# Designing a minibinder against a Persicobacter DUF2141 protein

The target was a DUF2141 domain-containing protein from Persicobacter.

Target sequence: MRTLITLILLSFACAAQAQSSLVVNVKGLSGPEGKVLFALFSTEEGFPKEWDKAYKQGNLSFSDGACRIVFDDLPEGTYAMMVAHDENDNGKIDTNFIGMPKEAVGISNYPKMGKPDFQKAKFTMNGQDKKTIEITVEKIFG

Starting binder sequence: SVLMQILINSSLILKMIYEAIDKAIKGEASPEEIIKMLREIREETIDSIKQIRRLLLKELENQ

Structure prediction before any mutation:
Amino acid sequence: MRTLITLILLSFACAAQAQSSLVVNVKGLSGPEGKVLFALFSTEEGFPKEWDKAYKQGNLSFSDGACRIVFDDLPEGTYAMMVAHDENDNGKIDTNFIGMPKEAVGISNYPKMGKPDFQKAKFTMNGQDKKTIEITVEKIFG
Amino acid sequence: SVLMQILINSSLILKMIYEAIDKAIKGEASPEEIIKMLREIREETIDSIKQIRRLLLKELENQ
Repeated sequence: MRTLITLILLSFACAAQAQSSLVVNVKGLSGPEGKVLFALFSTEEGFPKEWDKAYKQGNLSFSDGACRIVFDDLPEGTYAMMVAHDENDNGKIDTNFIGMPKEAVGISNYPKMGKPDFQKAKFTMNGQDKKTIEITVEKIFG
Repeated sequence: SVLMQILINSSLILKMIYEAIDKAIKGEASPEEIIKMLREIREETIDSIKQIRRLLLKELENQ
């Protein structure tokens, strides 16, 4: 009976240690004005345009053309991330009449801007204690 | 590559042109709205050319 209780307690402790942390370093932010908007998708649904379907979304300030976003306690799984520079601080990504962003955007696993694709953008959180990725923002015509 | 960027830019600008033409044919946009769409197409085209020029100049510097 003690051995079974010990195995159950060890099982819970192992599950707690399986939580992952993600650090996202955003660069390519031009000028000091505005905020960084982000959306972390855990499935392909809504990617890349429907940010209300993201697992997490938010905004934060930046300095020196860079920003660091930290996600604690991420479940194991597959993720993809969008980032945008909201230059006029209106809480939105300004777009042209076909829905193309006018402001700088970035996608996980995209060293250069390209057509958004969840399969290309995705990355895995596999129970490592910490993962760091870099996302560069740039204008579509930038 | 610069060629890839040209293809991407051209495809997006063409999509803008097709959307504006489609709305004009269907009568779904006023003349003022069509003029605004044309101004946006002009602006994005200019920005695209500036981007390609910058990329070409970088490539020439790195010969």

All structures and effects on binding described here were computed, and none was tested by experiment.

## Around the target's Asn96, Phe97 and Ile98

Step 1 made the swap M16L in helix 1 of the starting binder, the first incumbent (the best design so far). Met16 had rested against the target's Asn96, Phe97 and Ile98. The swap was predicted to hurt binding and was dropped. The variant could not be placed reliably on the target, so its contacts were unknown. Leucine is just as hydrophobic but shorter and branched, so methionine's reach and flexibility may have mattered.

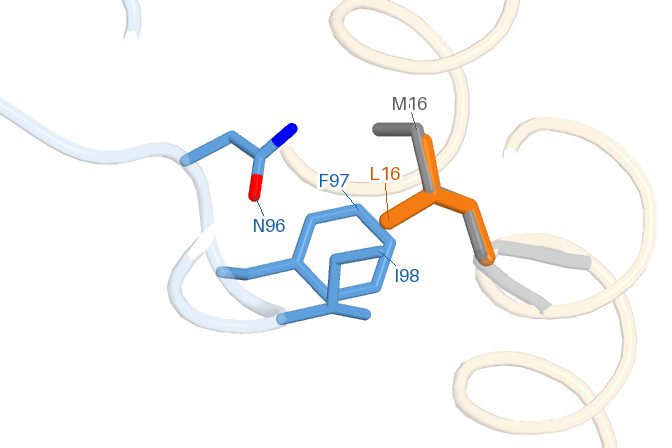
M16L is laid onto the earlier design's pose by target Asn96, Phe97 and Ile98, with the old side chain gray, the new one orange and target residues blue. Throughout, dashed lines are the polar contacts of just the one model drawn; the text follows the consensus of the predictions, so the two can differ.

Step 2 tried M37D in helix 2, where the binder's Met37 had touched the target's Phe97. The binder bearing it underperformed the incumbent in the prediction, and Met37 stayed. No dependable binding mode emerged. A short, charged aspartate was probably a poor substitute for a flexible nonpolar chain beside an aromatic ring.

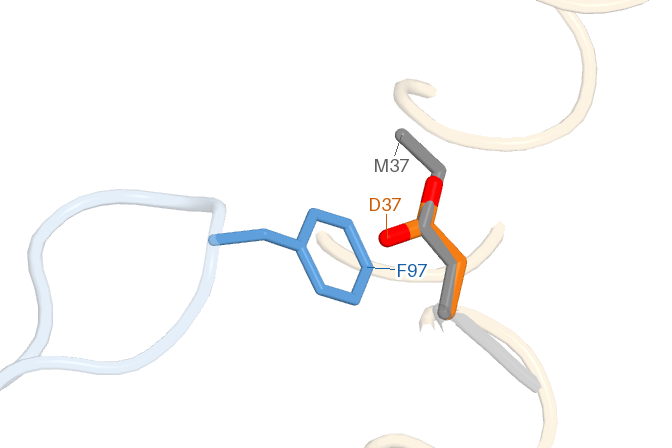
M37D is laid onto the earlier design's pose beside target Phe97.

Step 3 combined E19K, E40Y and I41N. All three original residues had contacted the target's Phe97, with Glu19 also reaching Ile98 and Glu40 hydrogen bonding to the Phe97 backbone. Adding these swaps was expected to make binding weaker, and they were set aside. The modelled complex was too uncertain to read. The set may have disrupted the surroundings of Phe97, but no single swap could be blamed.

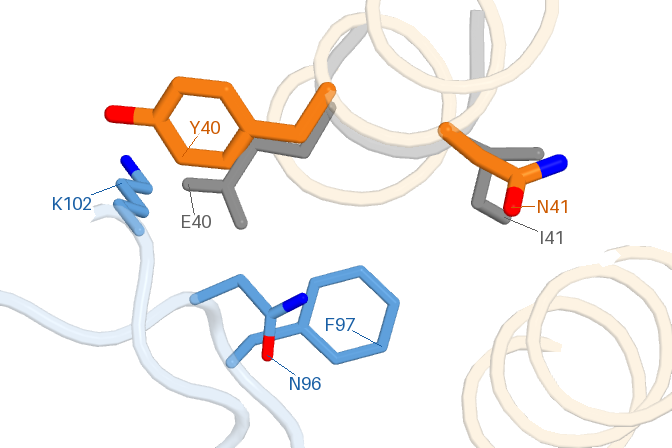
E40Y and I41N are laid onto the earlier design's pose near target Asn96, Phe97 and Lys102.

Step 4 introduced E44A in helix 2. The binder's Glu44 had formed a hydrogen bond with the target's Asn96 and lain against Phe141. With this variant, predicted binding increased, and it became the incumbent. Ala44 kept the Phe141 contact and gave up the hydrogen bond. That bond may not have repaid the cost of partly burying a carboxylate near a phenyl ring. Alanine avoids that cost and also favors helices.

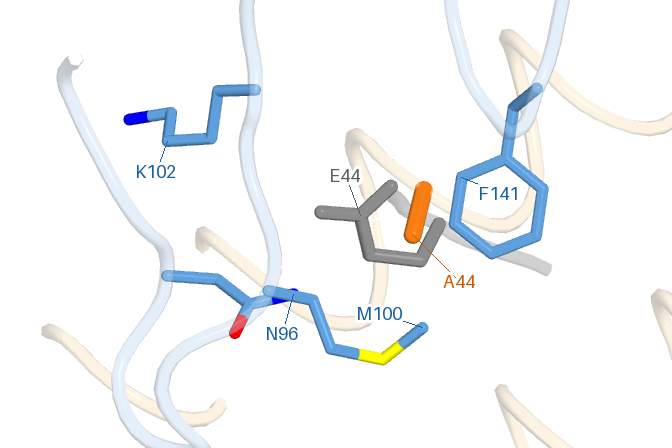
E44A is shown with target Asn96, Met100, Lys102 and Phe141.

## The Gly114 loop and the flanks of Phe97

Step 5 tested I8Y in helix 1, where the binder's Ile8 had made no lasting contact with the target. The computed verdict was neutral for binding, so the incumbent was unchanged. Tyr8 reached the target's Gly114 and Lys115 and hydrogen bonded to the Gly114 backbone. In this setting, the added contacts brought no evident benefit.

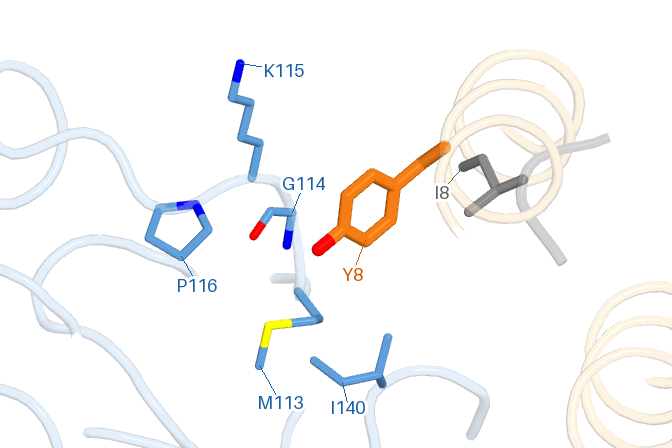
I8Y is shown with target Met113, Gly114, Lys115, Pro116 and Ile140.

Step 6 made the swap I41V in helix 2, where Ile41 had met the target's Phe97. It neither helped nor hurt predicted binding and was not kept. Val41 still touched the ring, which suggested that a slightly smaller branched hydrophobic residue could do the same job.

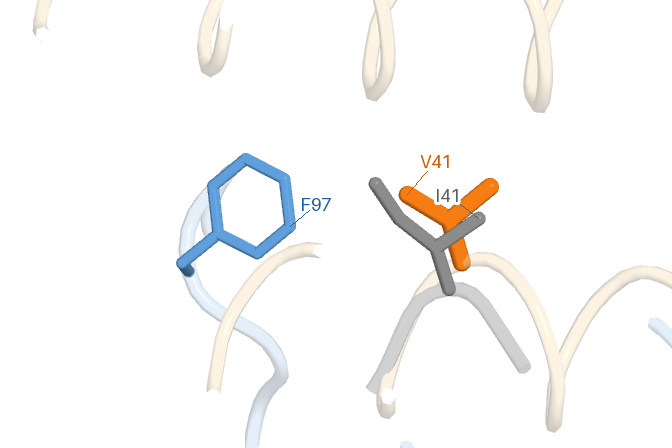
I41V is shown beside target Phe97.

Step 7 combined I8Y, N9G and E19Y in helix 1. Ile8 had been out of steady contact, Asn9 had touched the target's Phe141, and Glu19 had lain against Phe97 and Ile98. The binder bearing all three outperformed the incumbent by a large predicted margin and replaced it, carrying E44A along.

Tyr8 now stretched along the target's Met113, Gly114, Lys115 and Pro116. Gly9 only grazed Phe141, and Tyr19 covered Phe97 and Ile98. Elsewhere, the binder's Val2 reached Lys112, while Gln51 and Arg54 gained hydrogen bonds to the backbones of Ile140 and Phe141, respectively. The binder's Leu12 lost contact with Phe141, and Glu40 lost both a contact with Asn96 and its hydrogen bond to Phe97.

Glycine may have made room for the binder to settle differently, while a tyrosine at 19 plausibly suited its nonpolar neighbors better than glutamate. Since I8Y alone had been neutral, the gain apparently needed one or both of the other swaps, but their shares could not be separated.

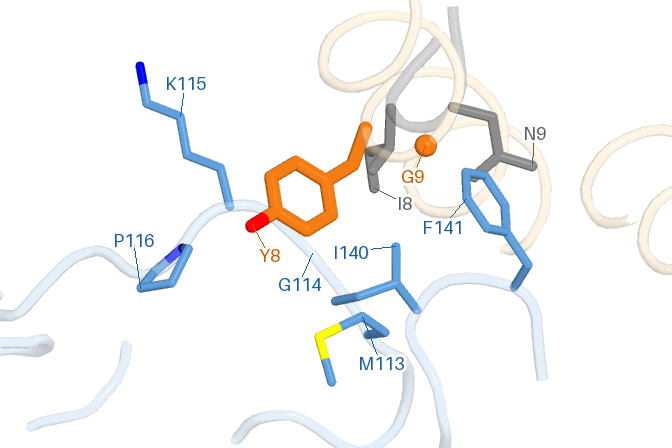
I8Y and N9G are shown with the old binder laid onto the new pose, near target Met113, Gly114, Lys115, Pro116, Ile140 and Phe141.

## The target's C-terminal tail and its surroundings

Step 8 tried S10N in helix 1, where the binder's Ser10 had no consistent partner on the target. Adding it was expected to leave binding no different, and Ser10 was retained. Asn10 also stayed clear of the target, so this exchange of small polar residues probably had little to act on.

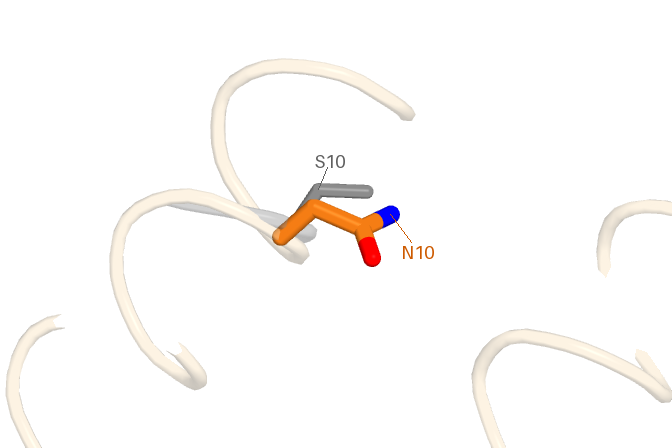
S10N is shown with no target residue close enough to be drawn.

Step 9 introduced Q51A in helix 2. The binder's Gln51 had hydrogen bonded to the backbone of the target's Ile140 and leaned on Phe141. Predicted binding fell sharply relative to the incumbent, and the swap was rejected. Ala51 merely brushed Phe141 and Gly142, and the binder's Arg54 lost its bond to the Phe141 backbone. Ser48 traded its packing against Phe141 for a hydrogen bond between backbones, and Leu12 regained that residue. Glutamine had likely helped position the tail, a role that nothing in this variant adequately took over.

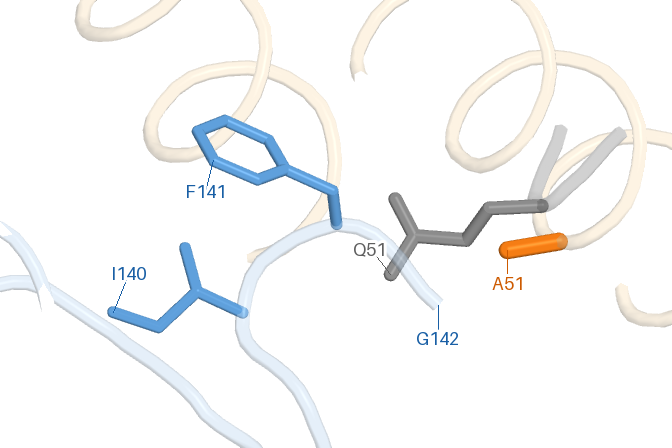
Q51A is shown with target Ile140, Phe141 and Gly142.

Step 10 joined S10N, L12F and Q51A. Ser10 had sat away from the target, Leu12 had touched its Met100, and Gln51 had held Ile140 and Phe141. The computed verdict on the set was neutral, and the incumbent stood.

Phe12 spanned the target's Met100 and Ile140, while Asn10 and Ala51 both met Phe141. The binder's Gln5 gained a hydrogen bond to the Ile140 backbone, and Glu40 recovered its Asn96 contact and its bond to Phe97. Val2 lost Lys112, and Ala44 lost Phe141. The companion swaps thus appeared to offset Q51A, perhaps by holding Ile140 from helix 1 instead. The larger Phe12 was a plausible contributor, but it was never tested alone.

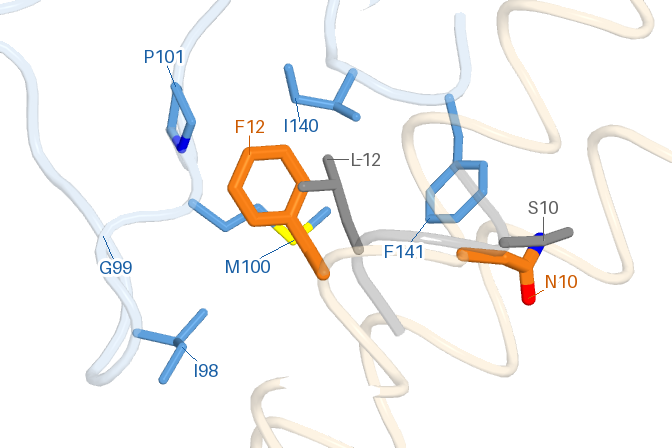
L12F and S10N are shown with target Ile98, Gly99, Met100, Pro101, Ile140 and Phe141.

## The two binder helices near Phe97 and Ile98

Step 11 combined V2Q, I13M and M16W in helix 1. Val2 had contacted the target's Lys112, Ile13 its Phe141, and Met16 its Phe97 and Ile98. Together the swaps hurt predicted binding badly, and none was kept. The variant found no trustworthy position on the target. A bulky tryptophan may have crowded a site where leucine had also fared poorly, though the other two swaps could have contributed.

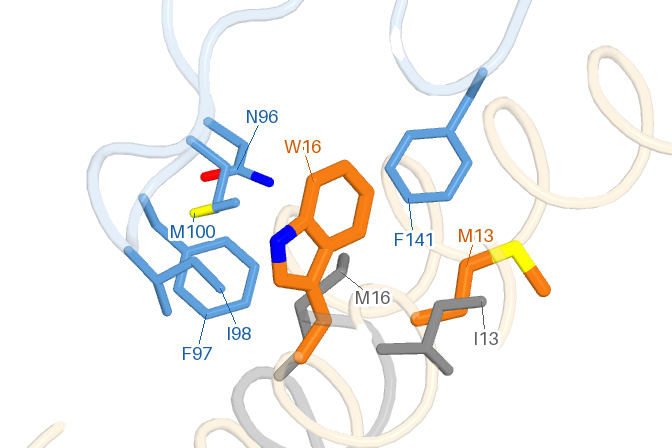
M16W and I13M are shown with target Asn96, Phe97, Ile98, Met100 and Phe141.

Step 12 tested E40L in helix 2, where Glu40 still lay against the target's Phe97, without its original hydrogen bond. The binder bearing it fell far below the incumbent in predicted binding, so Glu40 remained. Its placement on the target was unresolved, and the earlier contacts did not explain so large a loss. Glutamate may suit a partly exposed edge, offering its methylenes to the ring and its charge to water. The earlier set containing E40Y was consistent with this, without proving it.

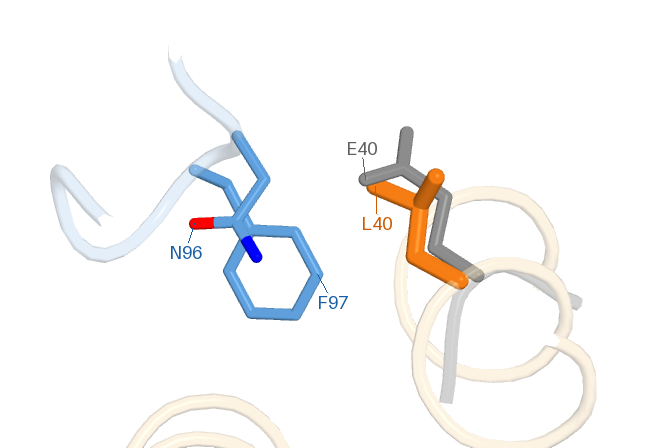
E40L is laid onto the earlier design's pose near target Asn96 and Phe97.

Step 13 reversed a charge with K15E in helix 1. The binder's Lys15 had been in only glancing contact with the target's Ile98. The swap was expected to make no real difference to binding and was left out. Glu15 sat more fully against Ile98, while Val2 lost Lys112. The sign of the charge seemed unimportant here, probably because either side chain could point its tip into solvent.

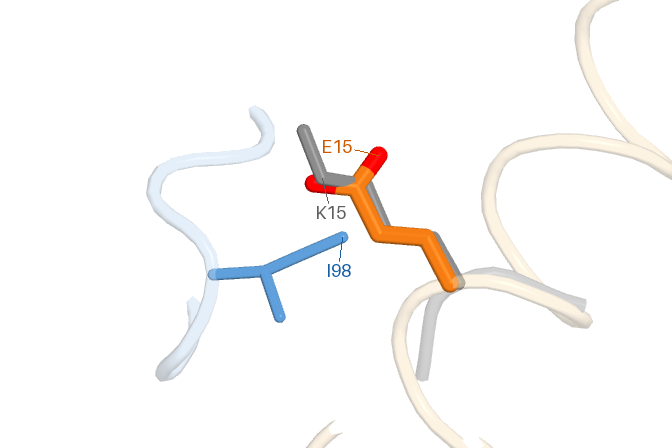
K15E is shown beside target Ile98.

Step 14 made the swap I34T in helix 2, at a position that had no steady contact with the target. Predicted binding stayed level with the incumbent, which kept Ile34. Thr34 did not engage the target either, so its greater polarity likely mattered little to the interface.

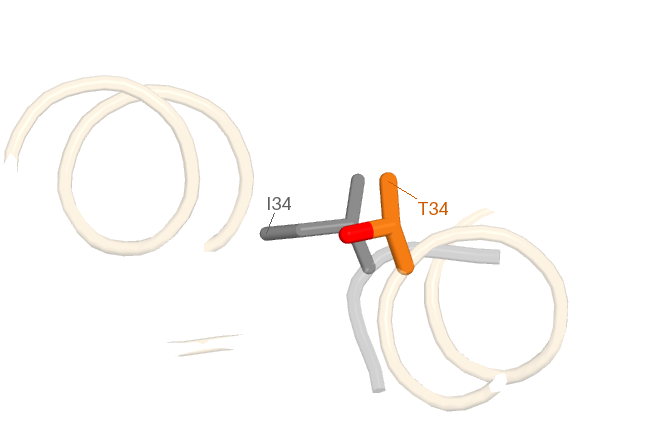
I34T is shown with no target residue near enough to be drawn.

## Across the loops and the tail

Step 15 tried Y8H in helix 1, where Tyr8 had covered the target's loop from Met113 to Pro116. The computed verdict was strongly destabilizing for binding, and Tyr8 stayed. His8 touched only Gly114 and Lys115, and the binder's Val2 lost Lys112. The smaller, more polar ring apparently could not span the loop. Tyrosine had reached only the same middle stretch in step 5, which suggested that its value depended on a pose that let it meet Met113 and Pro116 too.

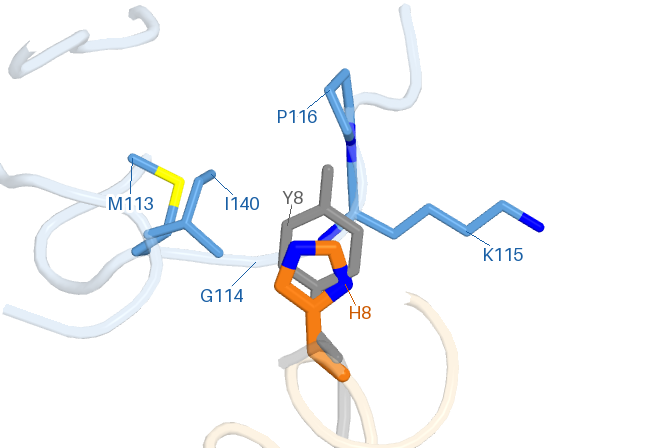
Y8H is shown with target Met113, Gly114, Lys115, Pro116 and Ile140.

Step 16 combined Q5H in helix 1 with D47Q and Q51R in helix 2. Gln5 had touched the target's Met113 and hydrogen bonded to Glu138. Asp47 and Gln51 had both contacted Phe141, with Gln51 also bonding to the Ile140 backbone. The set was predicted to hurt binding greatly and was discarded.

His5 lay against the target's Lys112 and Met113 and bonded to the Met113 backbone in place of Glu138. Gln47 kept Phe141, whereas Arg51 kept only the Ile140 bond. The binder's Leu12 and Met16 picked up Phe141, but Ser48 lost it and Arg54 lost its bond to that residue's backbone. The resemblance to step 9 suggested a disturbed tail, although no one swap could be held responsible.

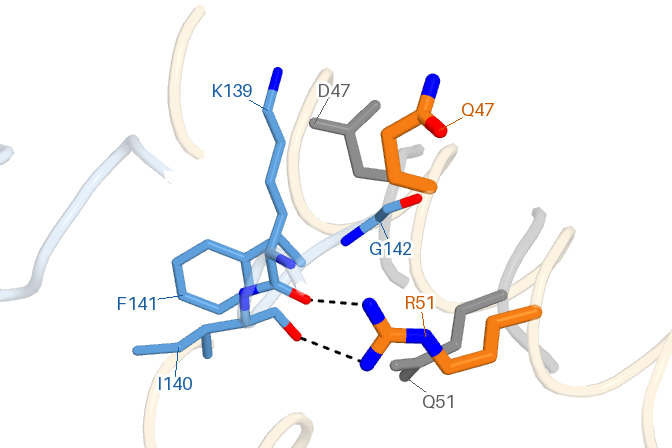
Q51R and D47Q are shown with target Lys139, Ile140, Phe141 and Gly142.

Step 17 introduced M37F in helix 2, where Met37 had rested on the target's Phe97. The binder bearing it underperformed the incumbent by a wide computed margin and was not carried forward. Phe37 still touched Phe97, but distant contacts vanished: binder Val2 with Lys112, Tyr8 with Met113, and the Arg54 bond to Phe141. The rigid ring may have pushed the whole binder out of position. Taken with M37D, this suggested that the site needed both nonpolar character and flexibility.

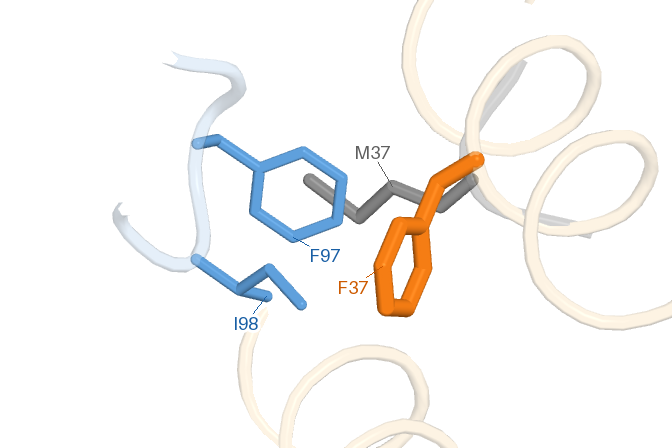
M37F is shown with the old binder laid onto the new pose, near target Phe97 and Ile98.

Step 18 tested G9I in helix 1, where Gly9 had only skimmed the target's Phe141. Adding it was expected to make binding weaker, so glycine was kept. Ile9 pressed against Phe141, as did the binder's Leu12 and Met16, and Ser48 exchanged its packing there for a hydrogen bond between backbones. Meanwhile Val2 lost Lys112 and Tyr8 lost Met113. A side chain at 9 may have acted as a wedge that held helix 1 off this loop, as the original asparagine might also have done.

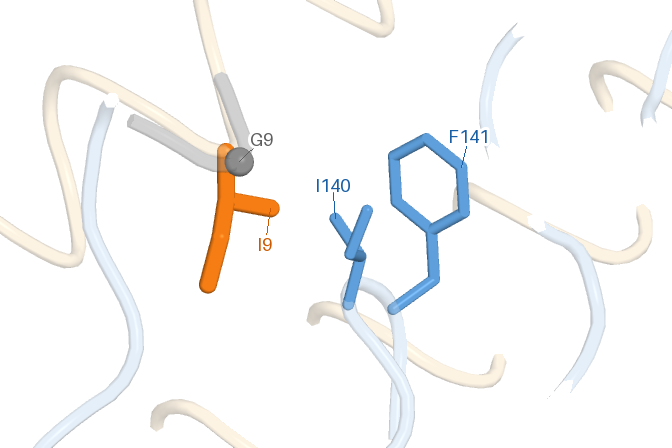
G9I is shown with target Ile140 and Phe141.

Step 19 made the swap M16K in helix 1, where Met16 had lain against the target's Phe97 and Ile98. Predicted binding dropped steeply relative to the incumbent, and the swap was rejected. No credible arrangement of the complex was found. Lysine is long and flexible like methionine, but it probably brought a charge into a nonpolar site. With the leucine and tryptophan variants, this pointed to a need for a slender, uncharged chain.

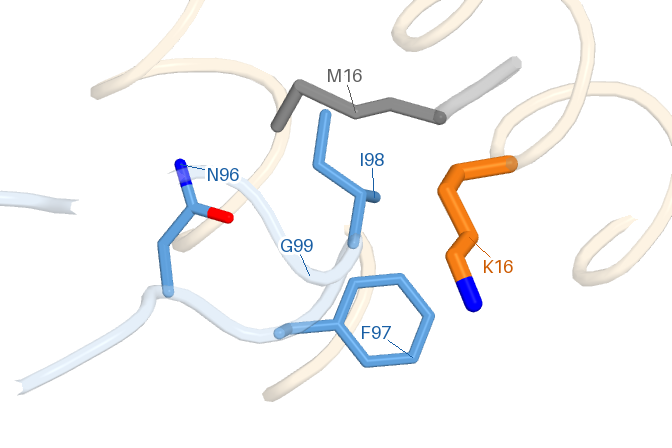
M16K is laid onto the earlier design's pose near target Asn96, Phe97, Ile98 and Gly99.

## What the target wants from a binder

The best design overall was the incumbent from step 7, carrying I8Y, N9G, E19Y and E44A. Its predicted binding was far better than that of the starting binder, and its interface was modelled with confidence.

Final binder sequence: SVLMQILYGSSLILKMIYYAIDKAIKGEASPEEIIKMLREIREATIDSIKQIRRLLLKELENQ

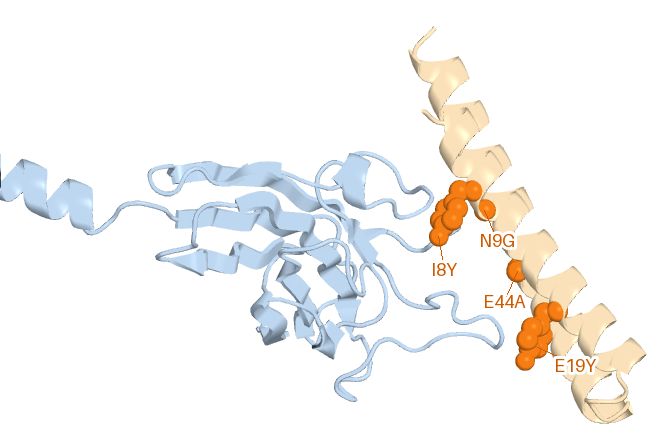
The whole final complex is shown with the target pale blue, the binder pale orange and the side chains that differ from the start as orange spheres.

Around the target's Phe97 and Ile98, the predictions favored flexible, nonpolar methionines at binder positions 16 and 37, glutamate at 40, and isoleucine or valine at 41. Tyrosine at 19 belonged to the best design, though its own contribution was not isolated.

At the target's tail, they favored a small, uncharged alanine at binder position 44 beside Phe141, which Ile13, Asp47 and Ser48 also surrounded. Gln51 and Arg54 supplied polar side chains to bond with the backbone from Ile140 to Gly142. Gln51 was dispensable only when S10N and L12F accompanied its removal.

Along the target's loop from Lys112 to Pro116, the predictions favored a large tyrosine ring at binder position 8, together with glycine at 9. Val2 and Gln5 extended this patch, and Leu12 covered the target's Met100. Binder positions 10, 15 and 34 tolerated the swaps tried.

The predictions argued against charge or altered shape at 16 and 37, leucine at 40, a smaller ring at 8, bulk at 9, and removing Gln51 without compensation. Extra contacts with Phe141 did not ensure better predicted binding, and the favored design held the Phe97 loop, the Gly114 loop and the tail at the same time.